Target, a bacterial Amphi-Trp domain-containing protein: MSQDDKFEFESVQDSRTIQKYLQALQDGFAEGRIVLKSEGSEICLHPGGYMKFEVSVKKKGSENKLAIKVGWKDKSDESPASGTISITS

Starting binder, a nanobody (VHH): QVQLVESGGGLVQAGGSLRLSCAASESLSSLYSMGWFRQAPGPEREFVATINLLADTTYYRNSVKGRFTISRDNAKNTVYLQMNNMKPEDTAVYYCAADKAIVFGPFSNYDYWGQGTQVTVSS

Predicted structure:
Amino acid sequence: MSQDDKFEFESVQDSRTIQKYLQALQDGFAEGRIVLKSEGSEICLHPGGYMKFEVSVKKKGSENKLAIKVGWKDKSDESPASGTISITS
Amino acid sequence: QVQLVESGGGLVQAGGSLRLSCAASESLSSLYSMGWFRQAPGPEREFVATINLLADTTYYRNSVKGRFTISRDNAKNTVYLQMNNMKPEDTAVYYCAADKAIVFGPFSNYDYWGQGTQVTVSS
């Protein structure tokens, strides 16, 4: 798959700020629309349907990494013309 | 449909101060970024100062850093621009902007804009 629609950002944030970002993401999932923006970059996501939800933790010494991944397929911008498919042989 | 109303513009002598206010029609808890832009005749609207309301971080155009301060009052759903030591080149229409997108970094393209308030700095 192409990497043409890629959005990446890193920062160092305290717990309070991370909570605010997580709340914003929660609201986006509830609405089915998440818009992410940075300087020169923007992506709009429409999460919905059954979604793959993954949680992973890696602990090494005093370092910890929590990763949460959510994956889904977009609903087609158009349905296939399946409702008009006639199999009258 | 976020409405933004600027106030506080006017005429000020060089070296003087003004404070602009931008009142939002929604709680600042539902807006993730706000900022101030300005436009003088000629060039496009230029960035002045922005605040990421999630990270509580501020960003300034170099020419105003140290003179201008962006701040907020969540109880009043208002963002301010305190402009000190003003110069004739600060003369412009100042616009408030806001966005509901999750913003990362210094600033982003904004979806909601106010009508603008004129600021004129006399020599």

The site spans a helical face of the target (K20, Y21, A24, L25), a strand (V35 to S38) and loop residues including F7, F9 and E39. The binder's CDR3 runs along the strand, with I102 and F104 hydrogen-bonding to it backbone to backbone, while CDR1 and CDR2 meet the helix. Nanobody residues are numbered sequentially along the chain. Every structure and binding effect described here is computed, not measured.

The first trial is L54->F, in CDR2, where the leucine rests against target K20, Y21 and A24. Here the replacement lowers predicted binding sharply. The variant cannot be placed reliably on the target, perhaps because a rigid ring fits this helical surface less easily than leucine.

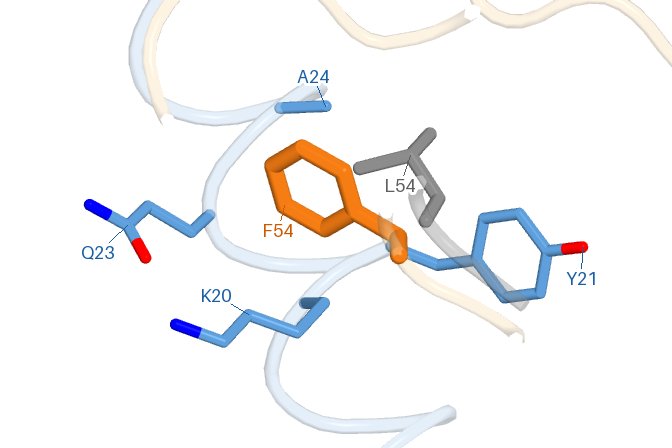
L54->F beside target K20, Y21, Q23 and A24, with the old side chain gray, the new one orange and the target's residues blue. Here and below, any dashes link polar atoms that lie close in one sampled model; the text counts only contacts that most of the models share.

Y32->H changes a CDR1 tyrosine that lies against target A24. Here is what it does to this binder: it raises predicted affinity, and the variant becomes the current lead. Histidine only grazes A24, and binder L54 loses its own contact there. Those losses do not explain the gain, though a smaller ring may let the loops settle more comfortably.

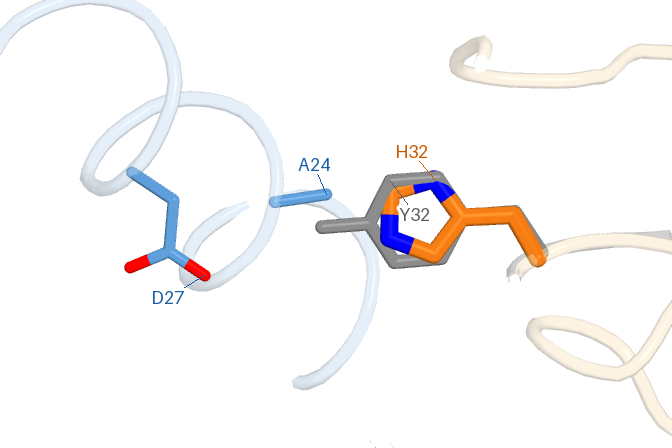
Y32->H with target A24 and D27.

D99->S alters a CDR3 aspartate that lies against target K37 and forms a salt bridge with it. Adding this replacement should make binding weaker. Serine scarcely reaches K37, and although binder L54 regains A24, binder N109 loses a hydrogen bond to target E42. The missing charge pair is the likely cost.

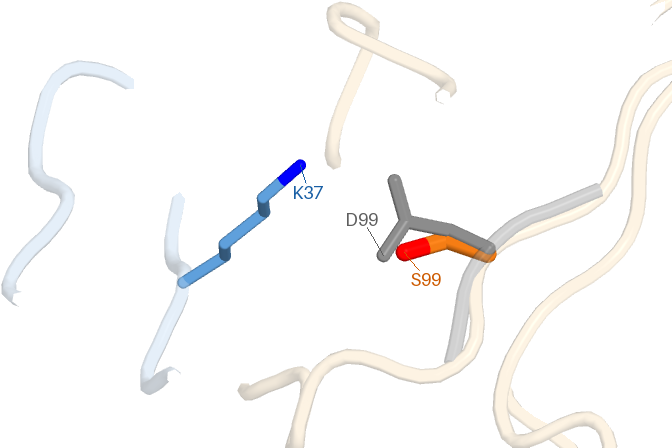
D99->S with target K37.

Next comes A101->I, at a CDR3 alanine nestled against target V35 and K37. The variant's predicted affinity falls far below that of the current lead. No dependable binding pose emerges. A branched side chain probably lacks room so close to the strand and disturbs the neighboring backbone pairing.

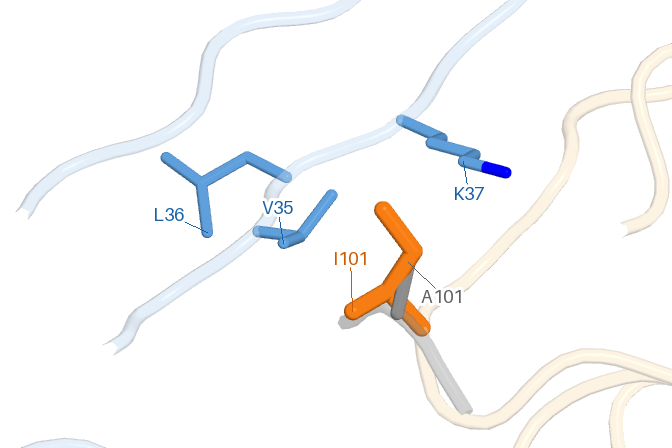
A101->I laid onto the earlier design's pose, with target V35, L36 and K37.

G105->L puts a side chain on a CDR3 glycine that only brushes target F9. Applied to this binder, it is predicted to yield a much looser complex. The binding mode becomes uncertain. Glycine allows backbone angles that other residues resist, and the loop may need that freedom here.

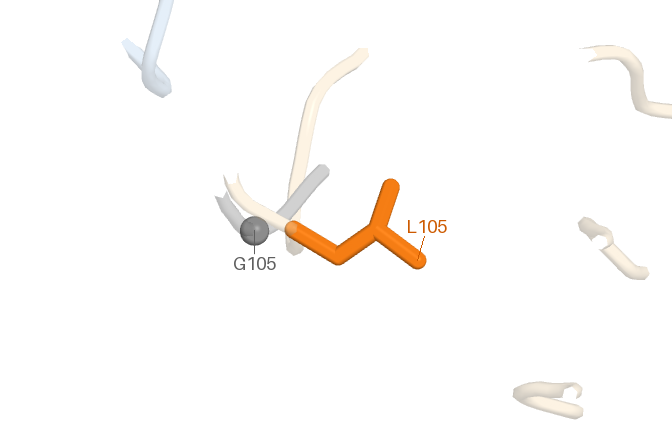
G105->L, with no target residue close enough to be drawn.

D99->L returns to the aspartate paired with target K37. Here the replacement greatly lowers predicted binding. The model finds no trustworthy pose. Leucine has roughly the shape of aspartate but no charge, so it would leave a greasy group where the lysine had a partner.

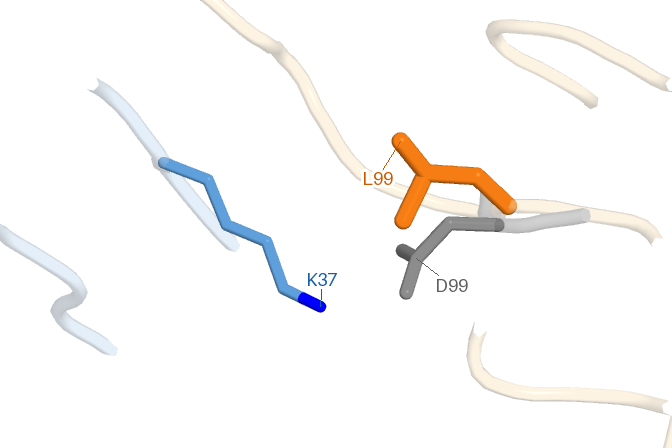
D99->L with target K37.

D56->T changes a CDR2 aspartate that, in the current lead, forms a salt bridge with target K20. The predicted effect on this binder is lower affinity. Threonine makes only glancing contact with K20, which suggests that a negative charge is useful near this lysine too.

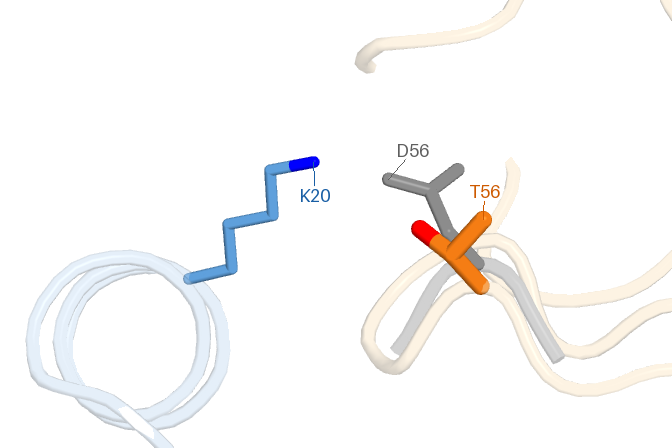
D56->T with target K20.

F107->I replaces a CDR3 phenylalanine that leans on target K37. Adding it should make binding tighter, and this variant, which keeps H32, becomes the current lead. Isoleucine holds the K37 contact and also reaches target S38. A compact, branched hydrophobic group seems to follow the strand better than a flat ring.

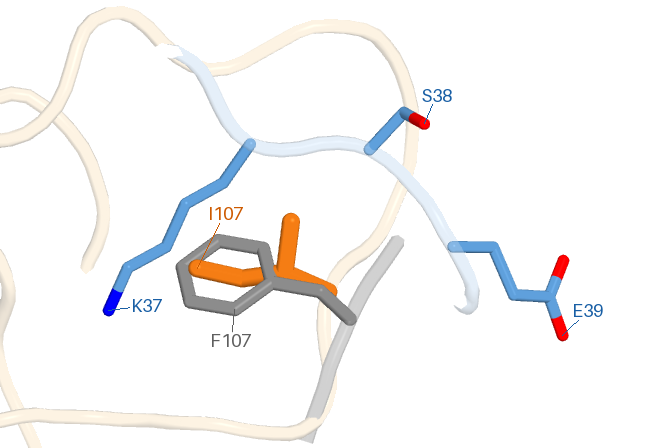
F107->I with target K37, S38 and E39.

P106->F changes the neighboring proline, whose backbone hydrogen-bonds to that of target E39. Predicted affinity increases relative to the current lead, and the variant takes its place, retaining H32 and I107. Phenylalanine preserves the backbone bond and lies against E39, while binder S108 gains backbone and side-chain hydrogen bonding to the same residue. Both the added surface and release from proline's constraint may help.

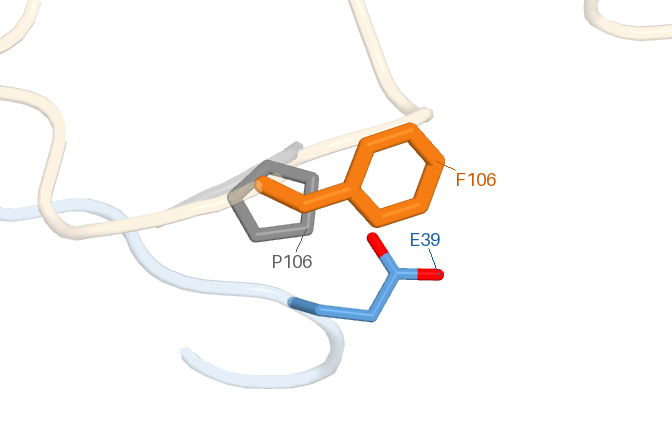
P106->F with target E39.

F104->R alters the CDR3 ring that sits among target F7, F9, Y21 and L36, with its backbone bonded to K37. Applied to the current lead, it yields a far looser binder in the prediction. No credible pose remains. Burying a charge in this largely aromatic pocket is probably too costly.

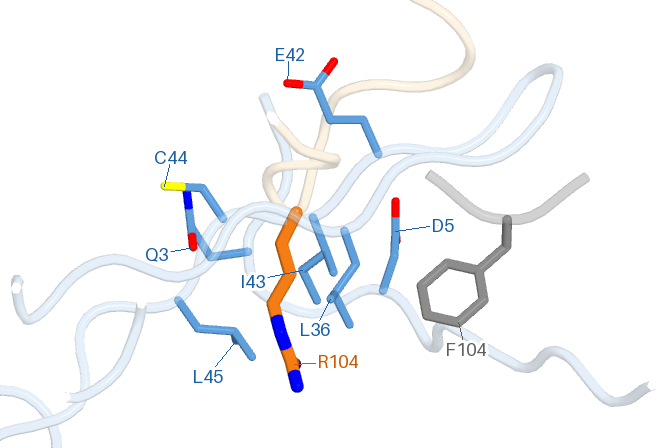
F104->R laid onto the earlier design's pose, with target residues including L36, E42, I43 and L45.

L54->F is now tried on the current lead, where the leucine contacts target K20 and Y21. Here it lowers predicted binding. This time the ring has a defined position, touching K20, Y21 and also A24. Wider contact does not guarantee a better fit, and the extra bulk may strain the way CDR2 meets the helix.

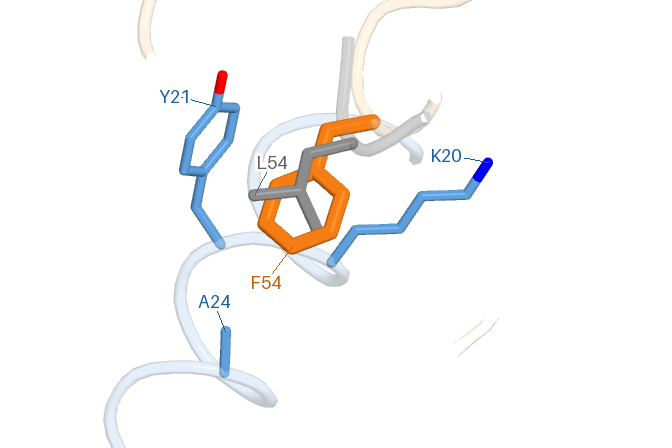
L54->F with target K20, Y21 and A24.

I107->Y replaces the isoleucine lying along target K37 and S38. Its effect on this binder is a drop in predicted affinity. Tyrosine keeps both contacts and hydrogen-bonds to K37, and the salt bridge from binder D56 to target K20 reappears. These gains do not account for the result, but as with phenylalanine, a ring seems less suitable here than isoleucine.

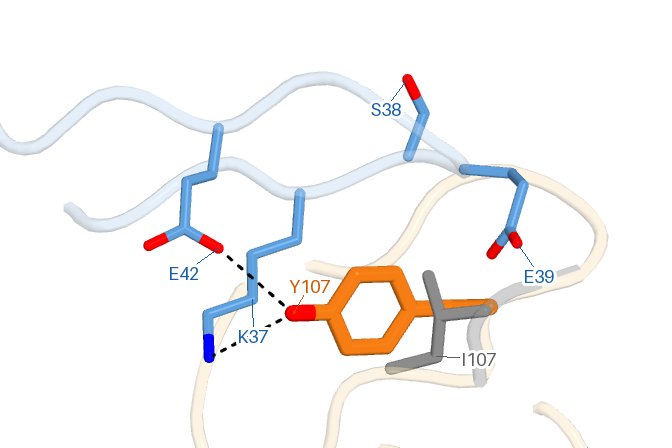
I107->Y with target K37, S38, E39 and E42.

D99->E lengthens the acidic side chain that pairs with target K37. Adding this replacement should make binding much weaker. The complex can no longer be modelled with confidence. Since the charge is unchanged, the likely problem is the extra methylene, which may crowd the site or misplace the carboxylate.

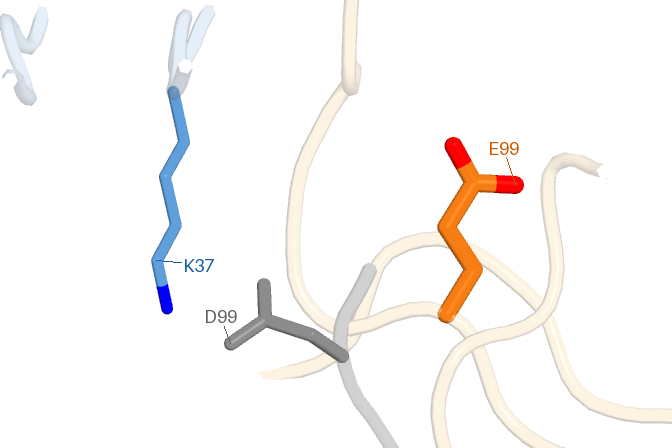
D99->E with target K37.

L54->Y is another replacement for the leucine against target K20 and Y21. The variant's predicted affinity is far below that of the current lead. Tyrosine touches A24 but gives up both K20 and Y21. Together with the phenylalanine trials, this suggests that aromatic rings are too bulky for the position.

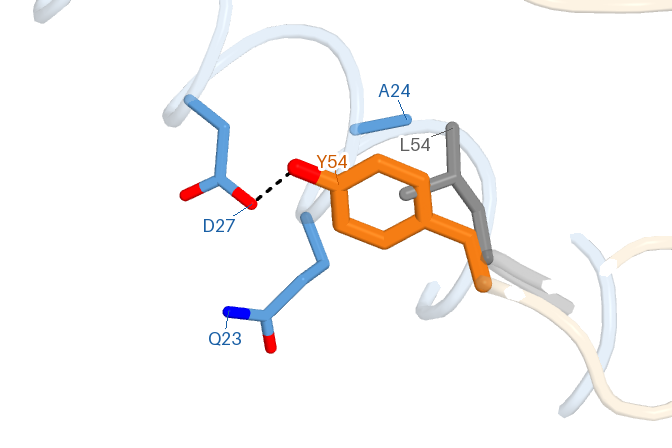
L54->Y with the old binder laid onto the new pose, showing target Q23, A24 and D27.

D99->K reverses the charge on the residue salt-bridged to target K37. Applied to this binder, it is expected to loosen binding greatly. The variant has no convincing placement on the target. A long, positive side chain would probably both crowd and repel K37.

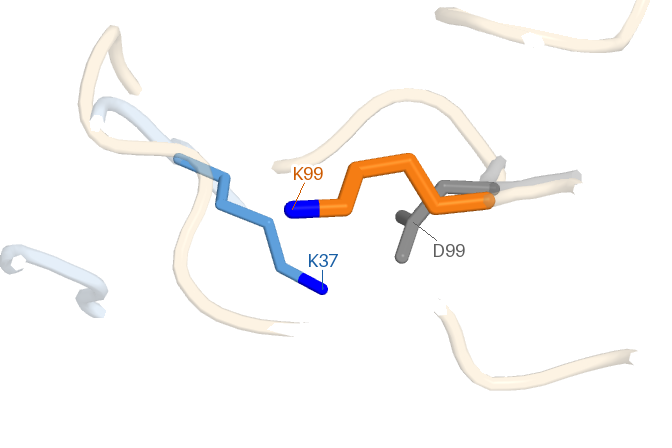
D99->K laid onto the earlier design's pose, with target K37.

Y110->M changes a CDR3 tyrosine that only skims target K37. Here the replacement keeps predicted binding about steady, and it is not carried forward. Methionine makes no lasting target contact, and binder N52 loses its hydrogen bond to target Y21 without evident cost. Position 110 appears peripheral.

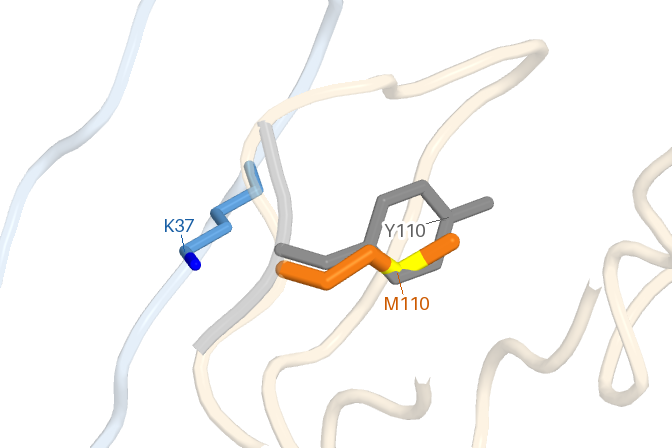
Y110->M with target K37.

D99->G removes the side chain that pairs with target K37 altogether. In this binder, it lowers predicted affinity. Glycine has no stable contact with the target. Like serine, it does less harm than leucine, glutamate or lysine, so losing the salt bridge seems easier to tolerate than adding an ill-fitting side chain.

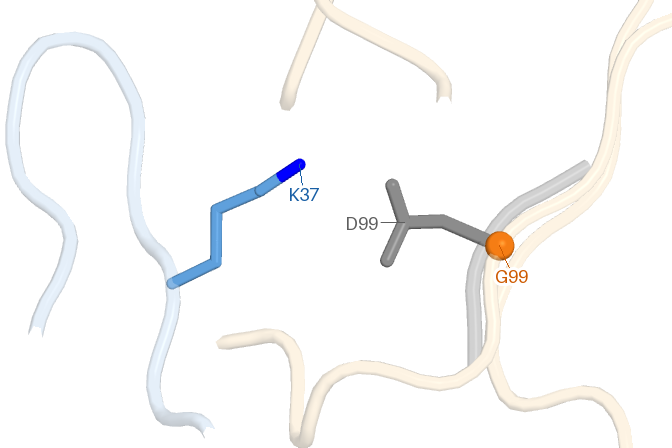
D99->G with target K37.

I107->S puts a small polar residue in place of the isoleucine against target K37 and S38. Adding it should make binding far weaker. Serine hydrogen-bonds to the S38 backbone and touches S38 and E39, but loses K37. Hydrophobic contact along the lysine, which phenylalanine, isoleucine and tyrosine all provide, probably matters more than the new bond.

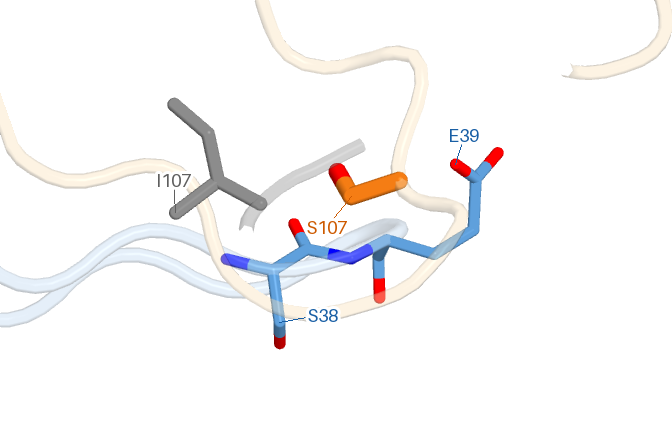
I107->S with the old binder laid onto the new pose, showing target S38 and E39.

The best design overall carries Y32->H/P106->F/F107->I. It is predicted to bind far better than the starting nanobody, with a confidently modelled interface.

Final sequence: QVQLVESGGGLVQAGGSLRLSCAASESLSSLHSMGWFRQAPGPEREFVATINLLADTTYYRNSVKGRFTISRDNAKNTVYLQMNNMKPEDTAVYYCAADKAIVFGFISNYDYWGQGTQVTVSS

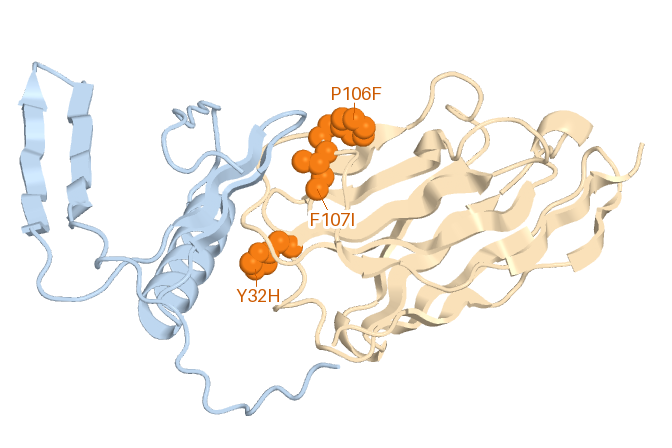
The whole final complex, with the target pale blue, the binder pale orange and the side chains that differ from the start shown as orange spheres.

The predictions favor a binder whose CDR3 pairs with the target's strand and fills the hydrophobic surface beside it. Binder I102 covers target Y21, A24, L25 and L36, and binder F104 supplies a ring for the pocket of F7, F9, Y21 and L36. Around them, small residues are preferred: alanine at 101 and glycine at 105. Target K37 is the hub, favoring a short acid at binder position 99 and a compact hydrophobic side chain at 107, with binder D111 also forming a salt bridge. Near target E39, phenylalanine at 106 is favored over proline.

On the helix side, the predictions prefer histidine to tyrosine at binder position 32, leucine at 54, and aspartate at 56, although its salt bridge to target K20 comes and goes. They argue against aromatic rings at 54 or 107, large side chains at 101 or 105, a positive charge at 104, any of the tested substitutes for D99, and trading hydrophobic contact at 107 for a hydrogen bond.